# Antibody Design Against a DUF5678 Domain-Containing Protein from Chloroflexota

Target: MPATLDENIAAYEKMKAYLEAEHFGKWALFYDEEFIDSYDEFEDAGYEAIKRFGLGPYHIRQVGVKRVIRLPFVVE

Starting Fv, each chain numbered sequentially: VH: EVQLVESGGGLVQPGGSLRLSCAASGFTSPLPITHWVRQAPGKGLEWVAKIWPVFGLIYYADSVKGRFTISADTSKNTAYLQMNSLRAEDTAVYYCSRGFYDPSGKKKFYWGQGTLVTVSS VL: DIQMTQSPSSLSASVGDRVTITCRASQDIFTHLAWYQQKPGKAPKLLIYSADKLQSGVPSRFSGSRSGTDFTLTISSLQPEDFATYYCQQRAFTYPYTFGQGTKVEIK

Folding the sequences together gives this model.
């Protein structure tokens, strides 16, 4: 069974310092508690997520960018 | 060859409604993301709305929120813009723009040729 | 809203000239900027996405670059078909996806 959304968010938080150093401003994709890759645009991360993992659960977040409520988008 | 065709434009009185369509042909992508962009006569480009149907992501410019509704029928490879309570300032050529990934995974962007909406008494 | 300040508003150039158009964002948009070309009566055409990535089918004389919130479109050797209006657009997942006001490139 793949990791939950919350488990993928927690995996991101464990890697946050590395991601901010090496992938700042890119869109990170997490699945099954693993960092899959980072992408220049949200749509690229979304395309890869669907292609490899279907409807998830996975976590997609822009590294280092704080957003009001709905903008860093987590696909459920 | 991917082609986007807008339709549904025309002349309408203030307060009226129109429904625009953006039909795609040539290639069907599983992740069609559609934008509507408009251009008033002699003016620059203005982003209006976006839909990514797979994720249920829909966004609007403040100038159209509550009056316009973007939607999609992925089985028909078509997106729509329902425009209600039309105002003179909505007069513009309306373009649809779609992002696709081709079978090799390359990202492609396409624009239709536009459909004119004129809101006038 | 993120404001995109594009300059110049217009320019005159000859075939073969190097042309540079700039666009400044009012806040950090990272690399999330696109450049478009539009000819009269036609739809815009994407030239550059993600600040510096050339769209498929676009001639290599077009290039894009970024320095902080300043973005540049360069045409290394202007061709007759390049006389058009050029727009930048931020796509930084901050809505609305605002455009610059445009730069008209005219034949001298």
């Amino acid at each position: 069974m793949p990791a939950t959304l919350d488990e993928n968010i927690a995996a991101y938080e464990k890697m946050k310092a590395y991601l901010e150093a090496e992938h700042f401003g890119k869109w990170a994709l997490f699945y099954d508690e693993e960092f899959i890759d980072s992408y220049d645009e949200f749509e690229d991360a979304g395309y890869e997520a669907i292609k490899r993992f279907g409807l998830g659960p996975y976590h997609i977040r822009q590294v280092g960018v704080k957003r009001v409520i709905r903008l860093p988008f987590v696909v459920e | 060859e991917v082609q986007l065709v807008e339709s549904g434009g025309g002349l309408v009185q203030p307060g009226g409604s129109l429904r625009l369509s953006c039909a795609a042909s040539g290639f069907t992508s599983p992740l069609p993301i559609t934008h509507w962009v408009r251009q008033a006569p002699g003016k620059g480009l203005e982003w209006v709305a976006k839909i990514w149907p797979v994720f249920g992501l829909i966004y609007y410019a403040d100038s159209v929120k509550g009056r316009f509704t973007i939607s999609a029928d992925t089985s028909k490879n078509t997106a729509y813009l329902q425009m209600n309570s039309l105002r003179a300032e909505d007069t513009a050529v309306y373009y649809c723009s779609r992002g696709f990934y081709d079978p090799s995974g390359k990202k492609k962007f396409y624009w239709g040729q536009g459909t004119l909406v004129t809101v006038s008494s | 809203d993120i404001q995109m300040t594009q300059s110049p508003s217009s320019l005159s150039a000859s075939v073969g000239d190097r042309v540079t158009i700039t666009c400044r964002a009012s806040q950090d948009i990272f690399t999330h900027l696109a450049w478009y070309q539009q000819k009269p009566g036609k739809a815009p055409k994407l030239l550059i996405y993600s600040a510096d990535k050339l769209q498929s089918g676009v001639p290599s004389r077009f290039s894009g670059s970024r320095s902080g919130t300043d973005f540049t479109l360069t045409i290394s050797s202007l061709q007759p078909e390049d006389f058009a209006t050029y727009y930048c657009q931020q796509r930084a997942f901050t809505y609305p996806y605002t455009f610059g006001q445009g730069t008209k490139v005219e034949i001298k």

All structures and binding changes here are predicted, not measured.

## Round 1

Problem: How would you describe the predicted impact of light-chain S50F on binding?

Solution: Negative, most likely. Ser50 in CDR-L2 hydrogen-bonds to target Glu41, which phenylalanine cannot do, and the variant has no reliable placement. The starting design remains the reference, which changes only when a variant improves on it.

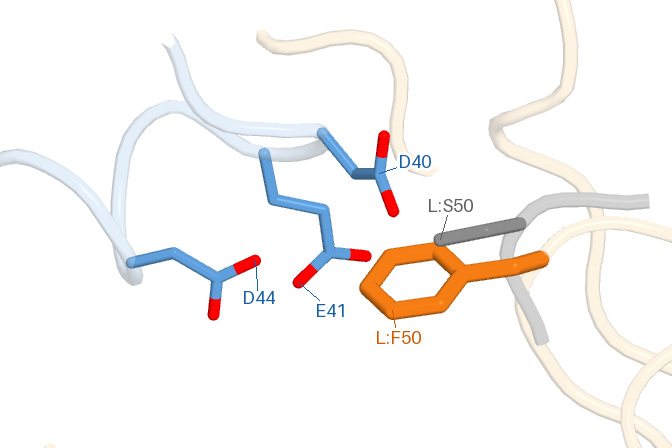
Light-chain S50F (old side chain gray, new orange) near target Asp40, Glu41 and Asp44 (blue). These views use one predicted model apiece and draw its polar contacts as dashes; a bond that most other predictions lack is treated as absent in the text.

## Round 2

Problem: Is predicted binding worse than the reference's after light-chain H32F and Y49W?

Solution: Yes, much worse. His32 in CDR-L1 hydrogen-bonds to target Gln62 and the Asp40 backbone, while framework Tyr49 grazes target Glu41. Losing histidine's polar ring may matter, but the variant's position is uncertain.

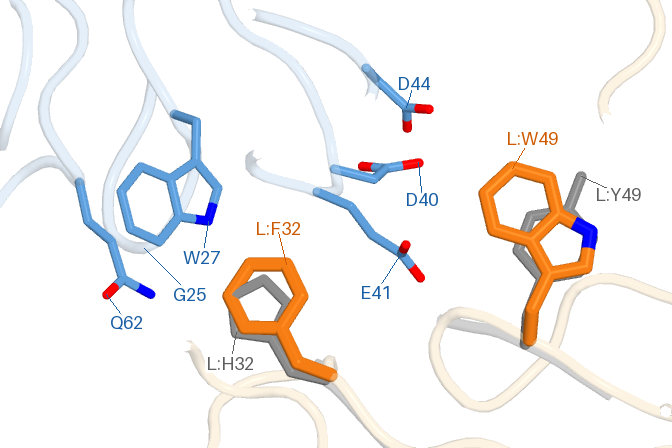
Light-chain H32F and Y49W near target Asp40, Glu41 and Gln62.

## Round 3

Problem: Up, down or flat: where do heavy-chain L57D and Y59N send predicted binding?

Solution: Sharply down. In CDR-H2, Leu57 rests against target Phe42 and Tyr59 brushes target Arg70. No dependable complex emerges, perhaps because aspartate suits a greasy neighbor poorly.

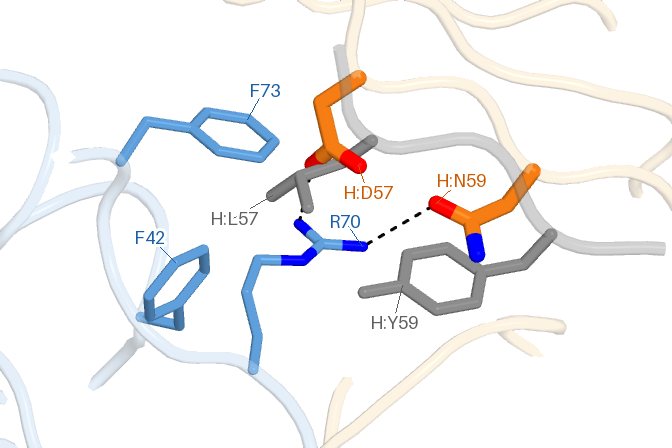
Heavy-chain L57D and Y59N near target Phe42 and Arg70.

## Round 4

Problem: What is the expected impact of light-chain F30L and S50T?

Solution: Negative, most likely. Phe30 in CDR-L1 covers target Phe24, Gly25 and Val65. Leucine offers less surface, and threonine's methyl could disturb the bond to target Glu41, though the new arrangement is unresolved.

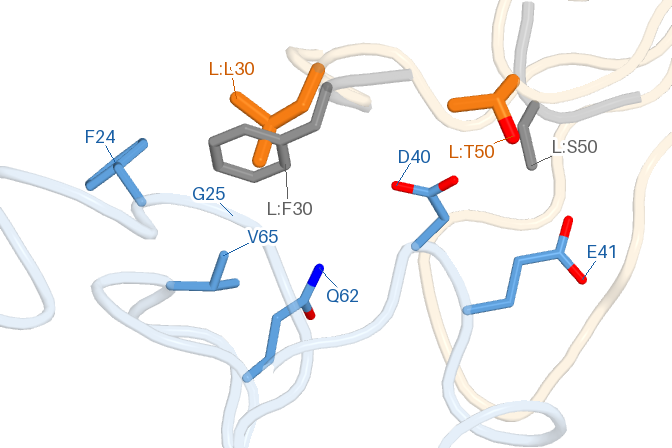
Light-chain F30L and S50T near target Phe24, Glu41 and Val65.

## Round 5

Problem: Do heavy-chain W52F and L57Y make a worse predicted binder than the reference?

Solution: Yes, by a wide margin. Trp52 in CDR-H2 spans Phe42, Glu43 and Gly46 on the target helix. A smaller ring and a bulkier neighbor may spoil that fit, but the modelled complex is unreliable.

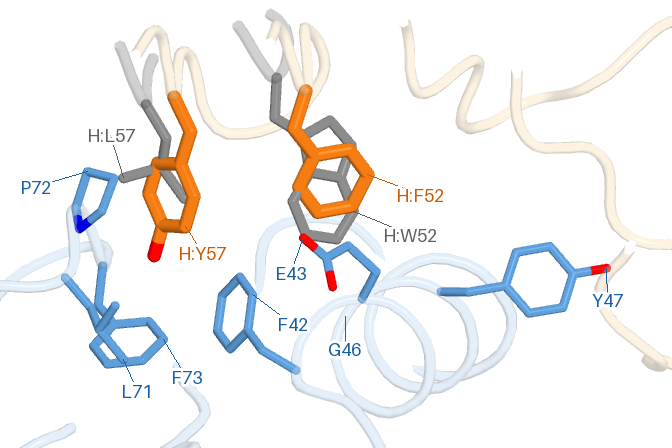
Heavy-chain W52F and L57Y near target Phe42, Glu43 and Gly46.

## Round 6

Problem: Is predicted binding up, down or flat with heavy-chain Y101T plus light-chain F93N and Y97F?

Solution: Down. Tyr101 in CDR-H3 engages target Glu43, Asp44 and Tyr47. In CDR-L3, Phe93 nestles against target Trp27, Phe42 and Leu71, while Tyr97 skims Glu43. Removing two well-used rings may explain why the variant finds no clear placement.

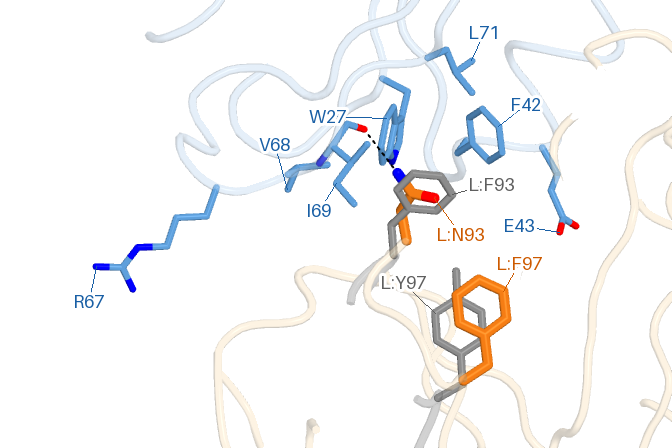
Light-chain F93N and Y97F near target Trp27, Phe42 and Glu43.

## Round 7

Problem: How would you describe the predicted impact of heavy-chain P32A with light-chain H32S and A92S?

Solution: Positive, most likely. Light-chain Ser32 trades histidine's bonds for one to target Glu41, a natural partner for a hydroxyl. Ser92 lightly meets target Trp27, Gln62 and Arg67, while heavy-chain position 32 has no lasting contact before or after. Credit cannot be assigned here, and all three enter the reference.

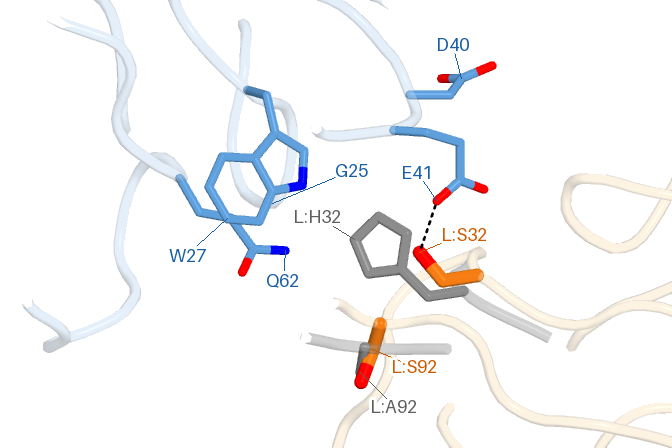
Light-chain H32S and A92S near target Trp27, Glu41 and Gln62.

## Round 8

Problem: Is predicted binding worse than the reference's after heavy-chain V54T and F55A?

Solution: Yes, it is worse. Both CDR-H2 residues lose their hold on target Ile50, position 55 also leaves target Gly46, and heavy-chain Leu57 slips off target Phe42. The helix apparently favors hydrophobic cover.

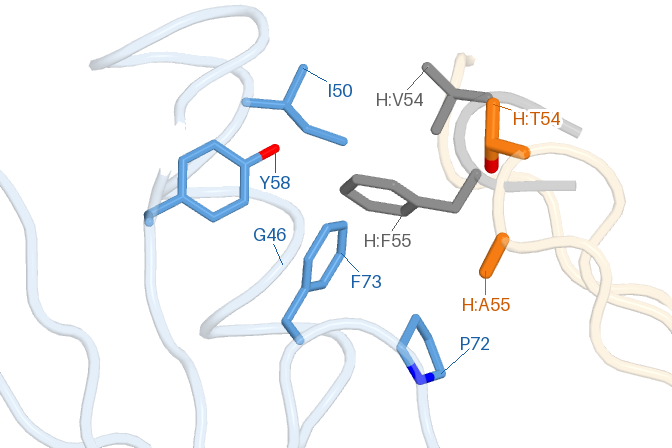
Heavy-chain V54T and F55A near target Gly46 and Ile50.

## Round 9

Problem: Up, down or flat: what is predicted for heavy-chain W52L with light-chain F30N?

Solution: Far down. Leu52 loses tryptophan's grip on the target helix. Asn30 hydrogen-bonds to the target Gly25 backbone but abandons Phe24, Gln62 and Val65. That bond seems poor compensation for two aromatic surfaces.

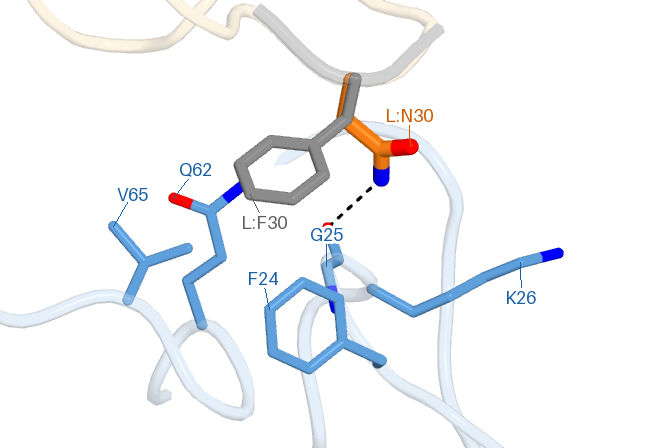
Light-chain F30N near target Phe24, Gly25 and Val65.

## Round 10

Problem: What impact is expected from heavy-chain Y101F?

Solution: Negligible, most likely. The hydrogen bond to target Asp44 disappears, but the ring still lies against Asp44 and Tyr47, suggesting it matters more than the hydroxyl. The reference keeps tyrosine.

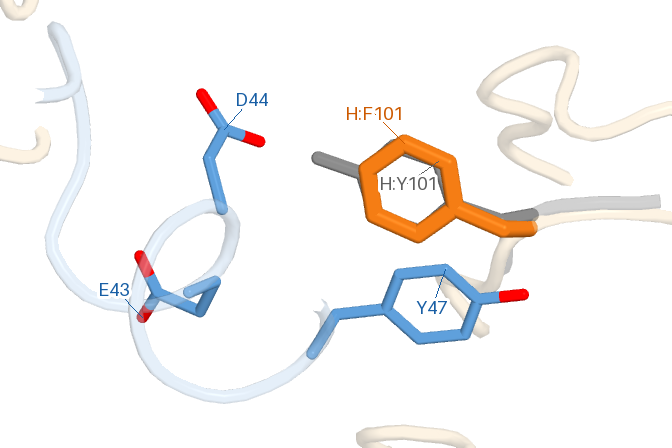
Heavy-chain Y101F near target Asp44 and Tyr47.

## Round 11

Problem: Do light-chain S32D and S92W make a worse predicted binder than the reference?

Solution: Yes, far worse. Asp32 puts negative charge beside target Glu41, where serine made a hydrogen bond. Trp92 reaches target Gln62 and Val65, but light-chain Phe93 loses target Trp27. Repulsion and crowding may both contribute.

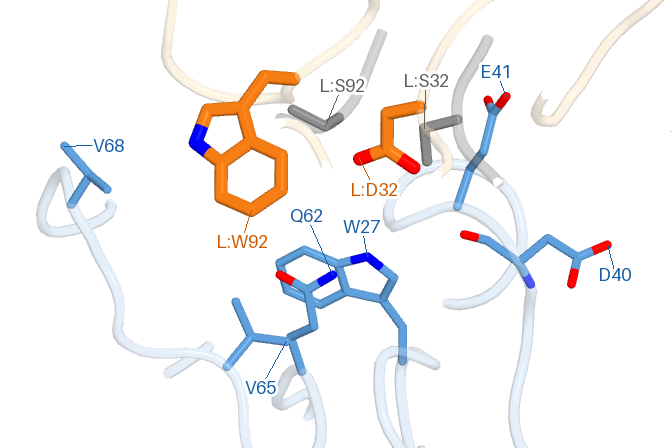
Light-chain S32D and S92W near target Glu41, Gln62 and Val65.

## Round 12

Problem: Does light-chain S92A leave predicted binding up, down or flat?

Solution: Flat. Alanine gives up only serine's faint contacts, so the round 7 gain probably came from one or both of the other replacements. Ser92 stays.

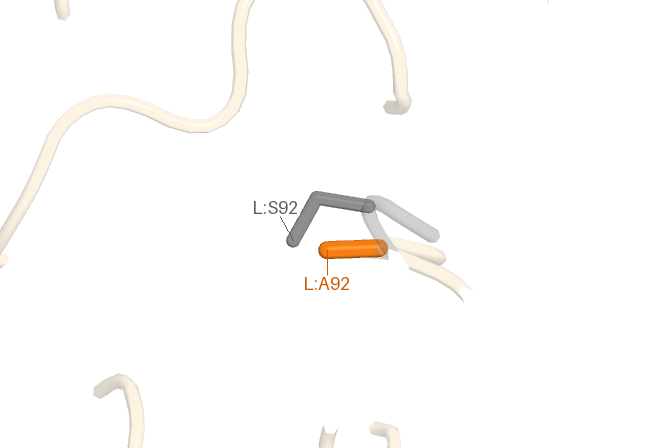
Light-chain S92A, with no target residue close enough to draw.

## Round 13

Problem: How would you describe the predicted impact of light-chain S32D, T94I and Y97G?

Solution: Strongly negative, most likely. Asp32 forfeits the bond to target Glu41, and Gly97 no longer reaches target Glu43. Ile94 finds target Ile69, but the binder shifts and light-chain Phe93 leaves target Trp27. Aspartate again looks ill-suited to this acidic loop.

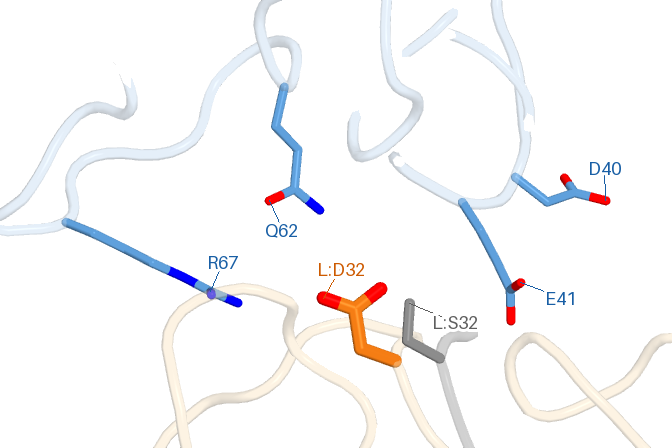
Light-chain S32D near target Asp40, Glu41 and Gln62.

## Round 14

Problem: Is predicted binding worse than the reference's after light-chain T31V?

Solution: No, it is better. Threonine in CDR-L1 only grazes target Asp40 and Glu41, whereas valine sits against Asp40. Exchanging an apparently unused hydroxyl for a methyl may give a snugger fit. Val31 joins the reference.

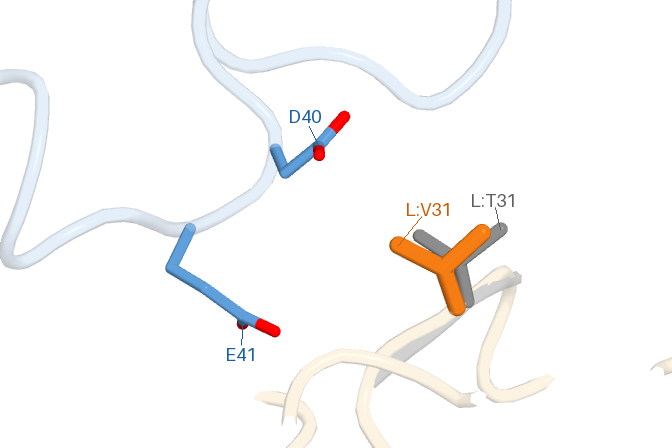
Light-chain T31V near target Asp40 and Glu41.

## Round 15

Problem: Up, down or flat: where do heavy-chain Y59H and G99L take predicted binding?

Solution: Up. Neither Tyr59 nor His59 holds the target, but Leu99 in CDR-H3 meets target Glu43, where glycine made no steady contact. Heavy-chain Tyr101 and Lys107 also close around Glu43, although Lys50 loses its salt bridge to it. Tighter packing is a plausible, unisolated cause. Both replacements enter the reference.

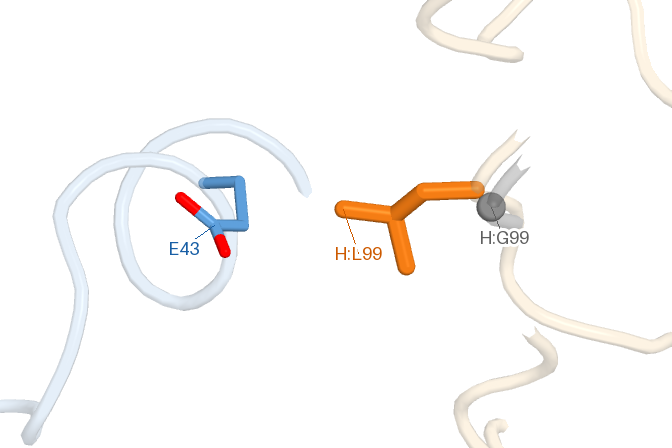
Heavy-chain G99L near target Glu43.

## Round 16

Problem: What is the expected impact of heavy-chain L57I, G105N and K107D?

Solution: Very negative, most likely. Ile57 keeps target Phe42, and Asn105 loses only a glancing contact with target Tyr47. Asp107 forfeits lysine's salt bridges from CDR-H3 to target Glu43 and Asp44, making charge reversal the main suspect.

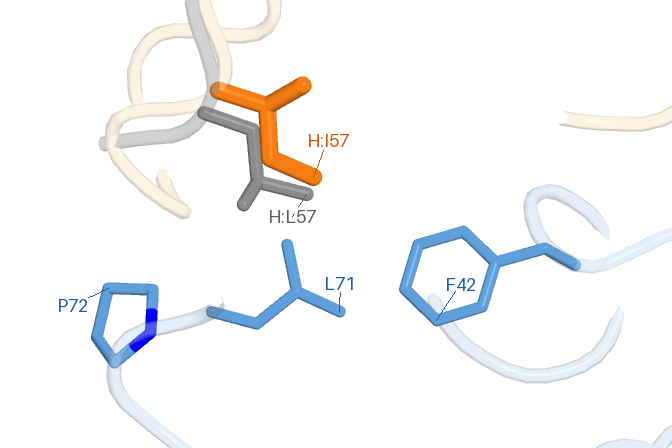
Heavy-chain L57I near target Phe42, Leu71 and Pro72.

## Round 17

Problem: Do heavy-chain K107R and light-chain F30I make a worse predicted binder than the reference?

Solution: Yes, much worse. Arg107 pairs with target Asp44 but not Glu43, and heavy-chain Tyr101 loses its backbone bonds to both. Ile30 retains target Gly25 and Val65 but drops Phe24 and Gln62. Preserving charge and hydrophobicity seems insufficient when shape changes.

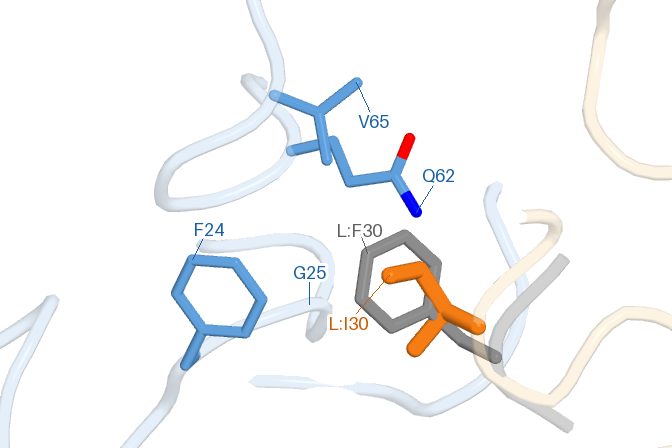
Light-chain F30I near target Phe24, Gly25, Gln62 and Val65.

## What the Target Wants

The best design, from round 15, carries heavy-chain P32A, Y59H and G99L and light-chain T31V, H32S and A92S. It is predicted to bind far better than the start.

Final sequence: VH: EVQLVESGGGLVQPGGSLRLSCAASGFTSPLAITHWVRQAPGKGLEWVAKIWPVFGLIHYADSVKGRFTISADTSKNTAYLQMNSLRAEDTAVYYCSRLFYDPSGKKKFYWGQGTLVTVSS VL: DIQMTQSPSSLSASVGDRVTITCRASQDIFVSLAWYQQKPGKAPKLLIYSADKLQSGVPSRFSGSRSGTDFTLTISSLQPEDFATYYCQQRSFTYPYTFGQGTKVEIK

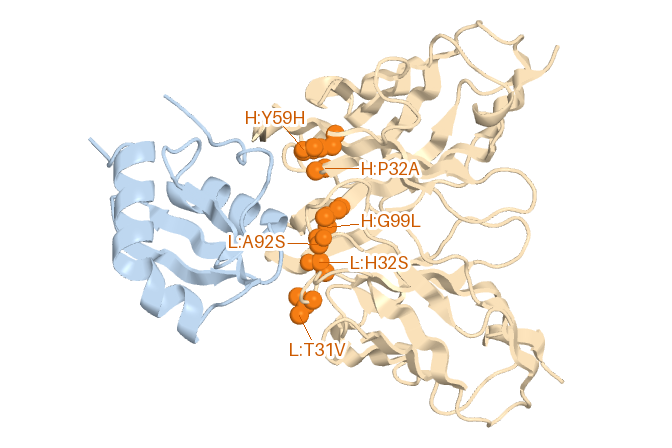
The final complex, with the target pale blue, the binder pale orange and changed side chains as orange spheres.

Along the target helix from Phe42 to Ile50, the predictions favor hydrophobic cover from heavy-chain Trp52, Phe55, Leu57 and Leu99, plus an aromatic ring at 101. Light-chain Phe30 covers target Phe24 and Val65, and Phe93 covers Trp27, Phe42 and Leu71.

The target's acidic residues are expected to suit positive or small polar partners: heavy-chain Lys107 for Glu43 and Asp44, light-chain Lys53 for Asp40, and light-chain Ser32 and Ser50 for Glu41. Light-chain 31 favors valine over threonine, while 92 accepts serine or alanine.

The predictions discourage negative charge near those acids, smaller substitutes for the contacting aromatics, and bulky rings at light-chain 32, 50 or 92. Most of these lessons come from combined replacements, so individual contributions remain inferences.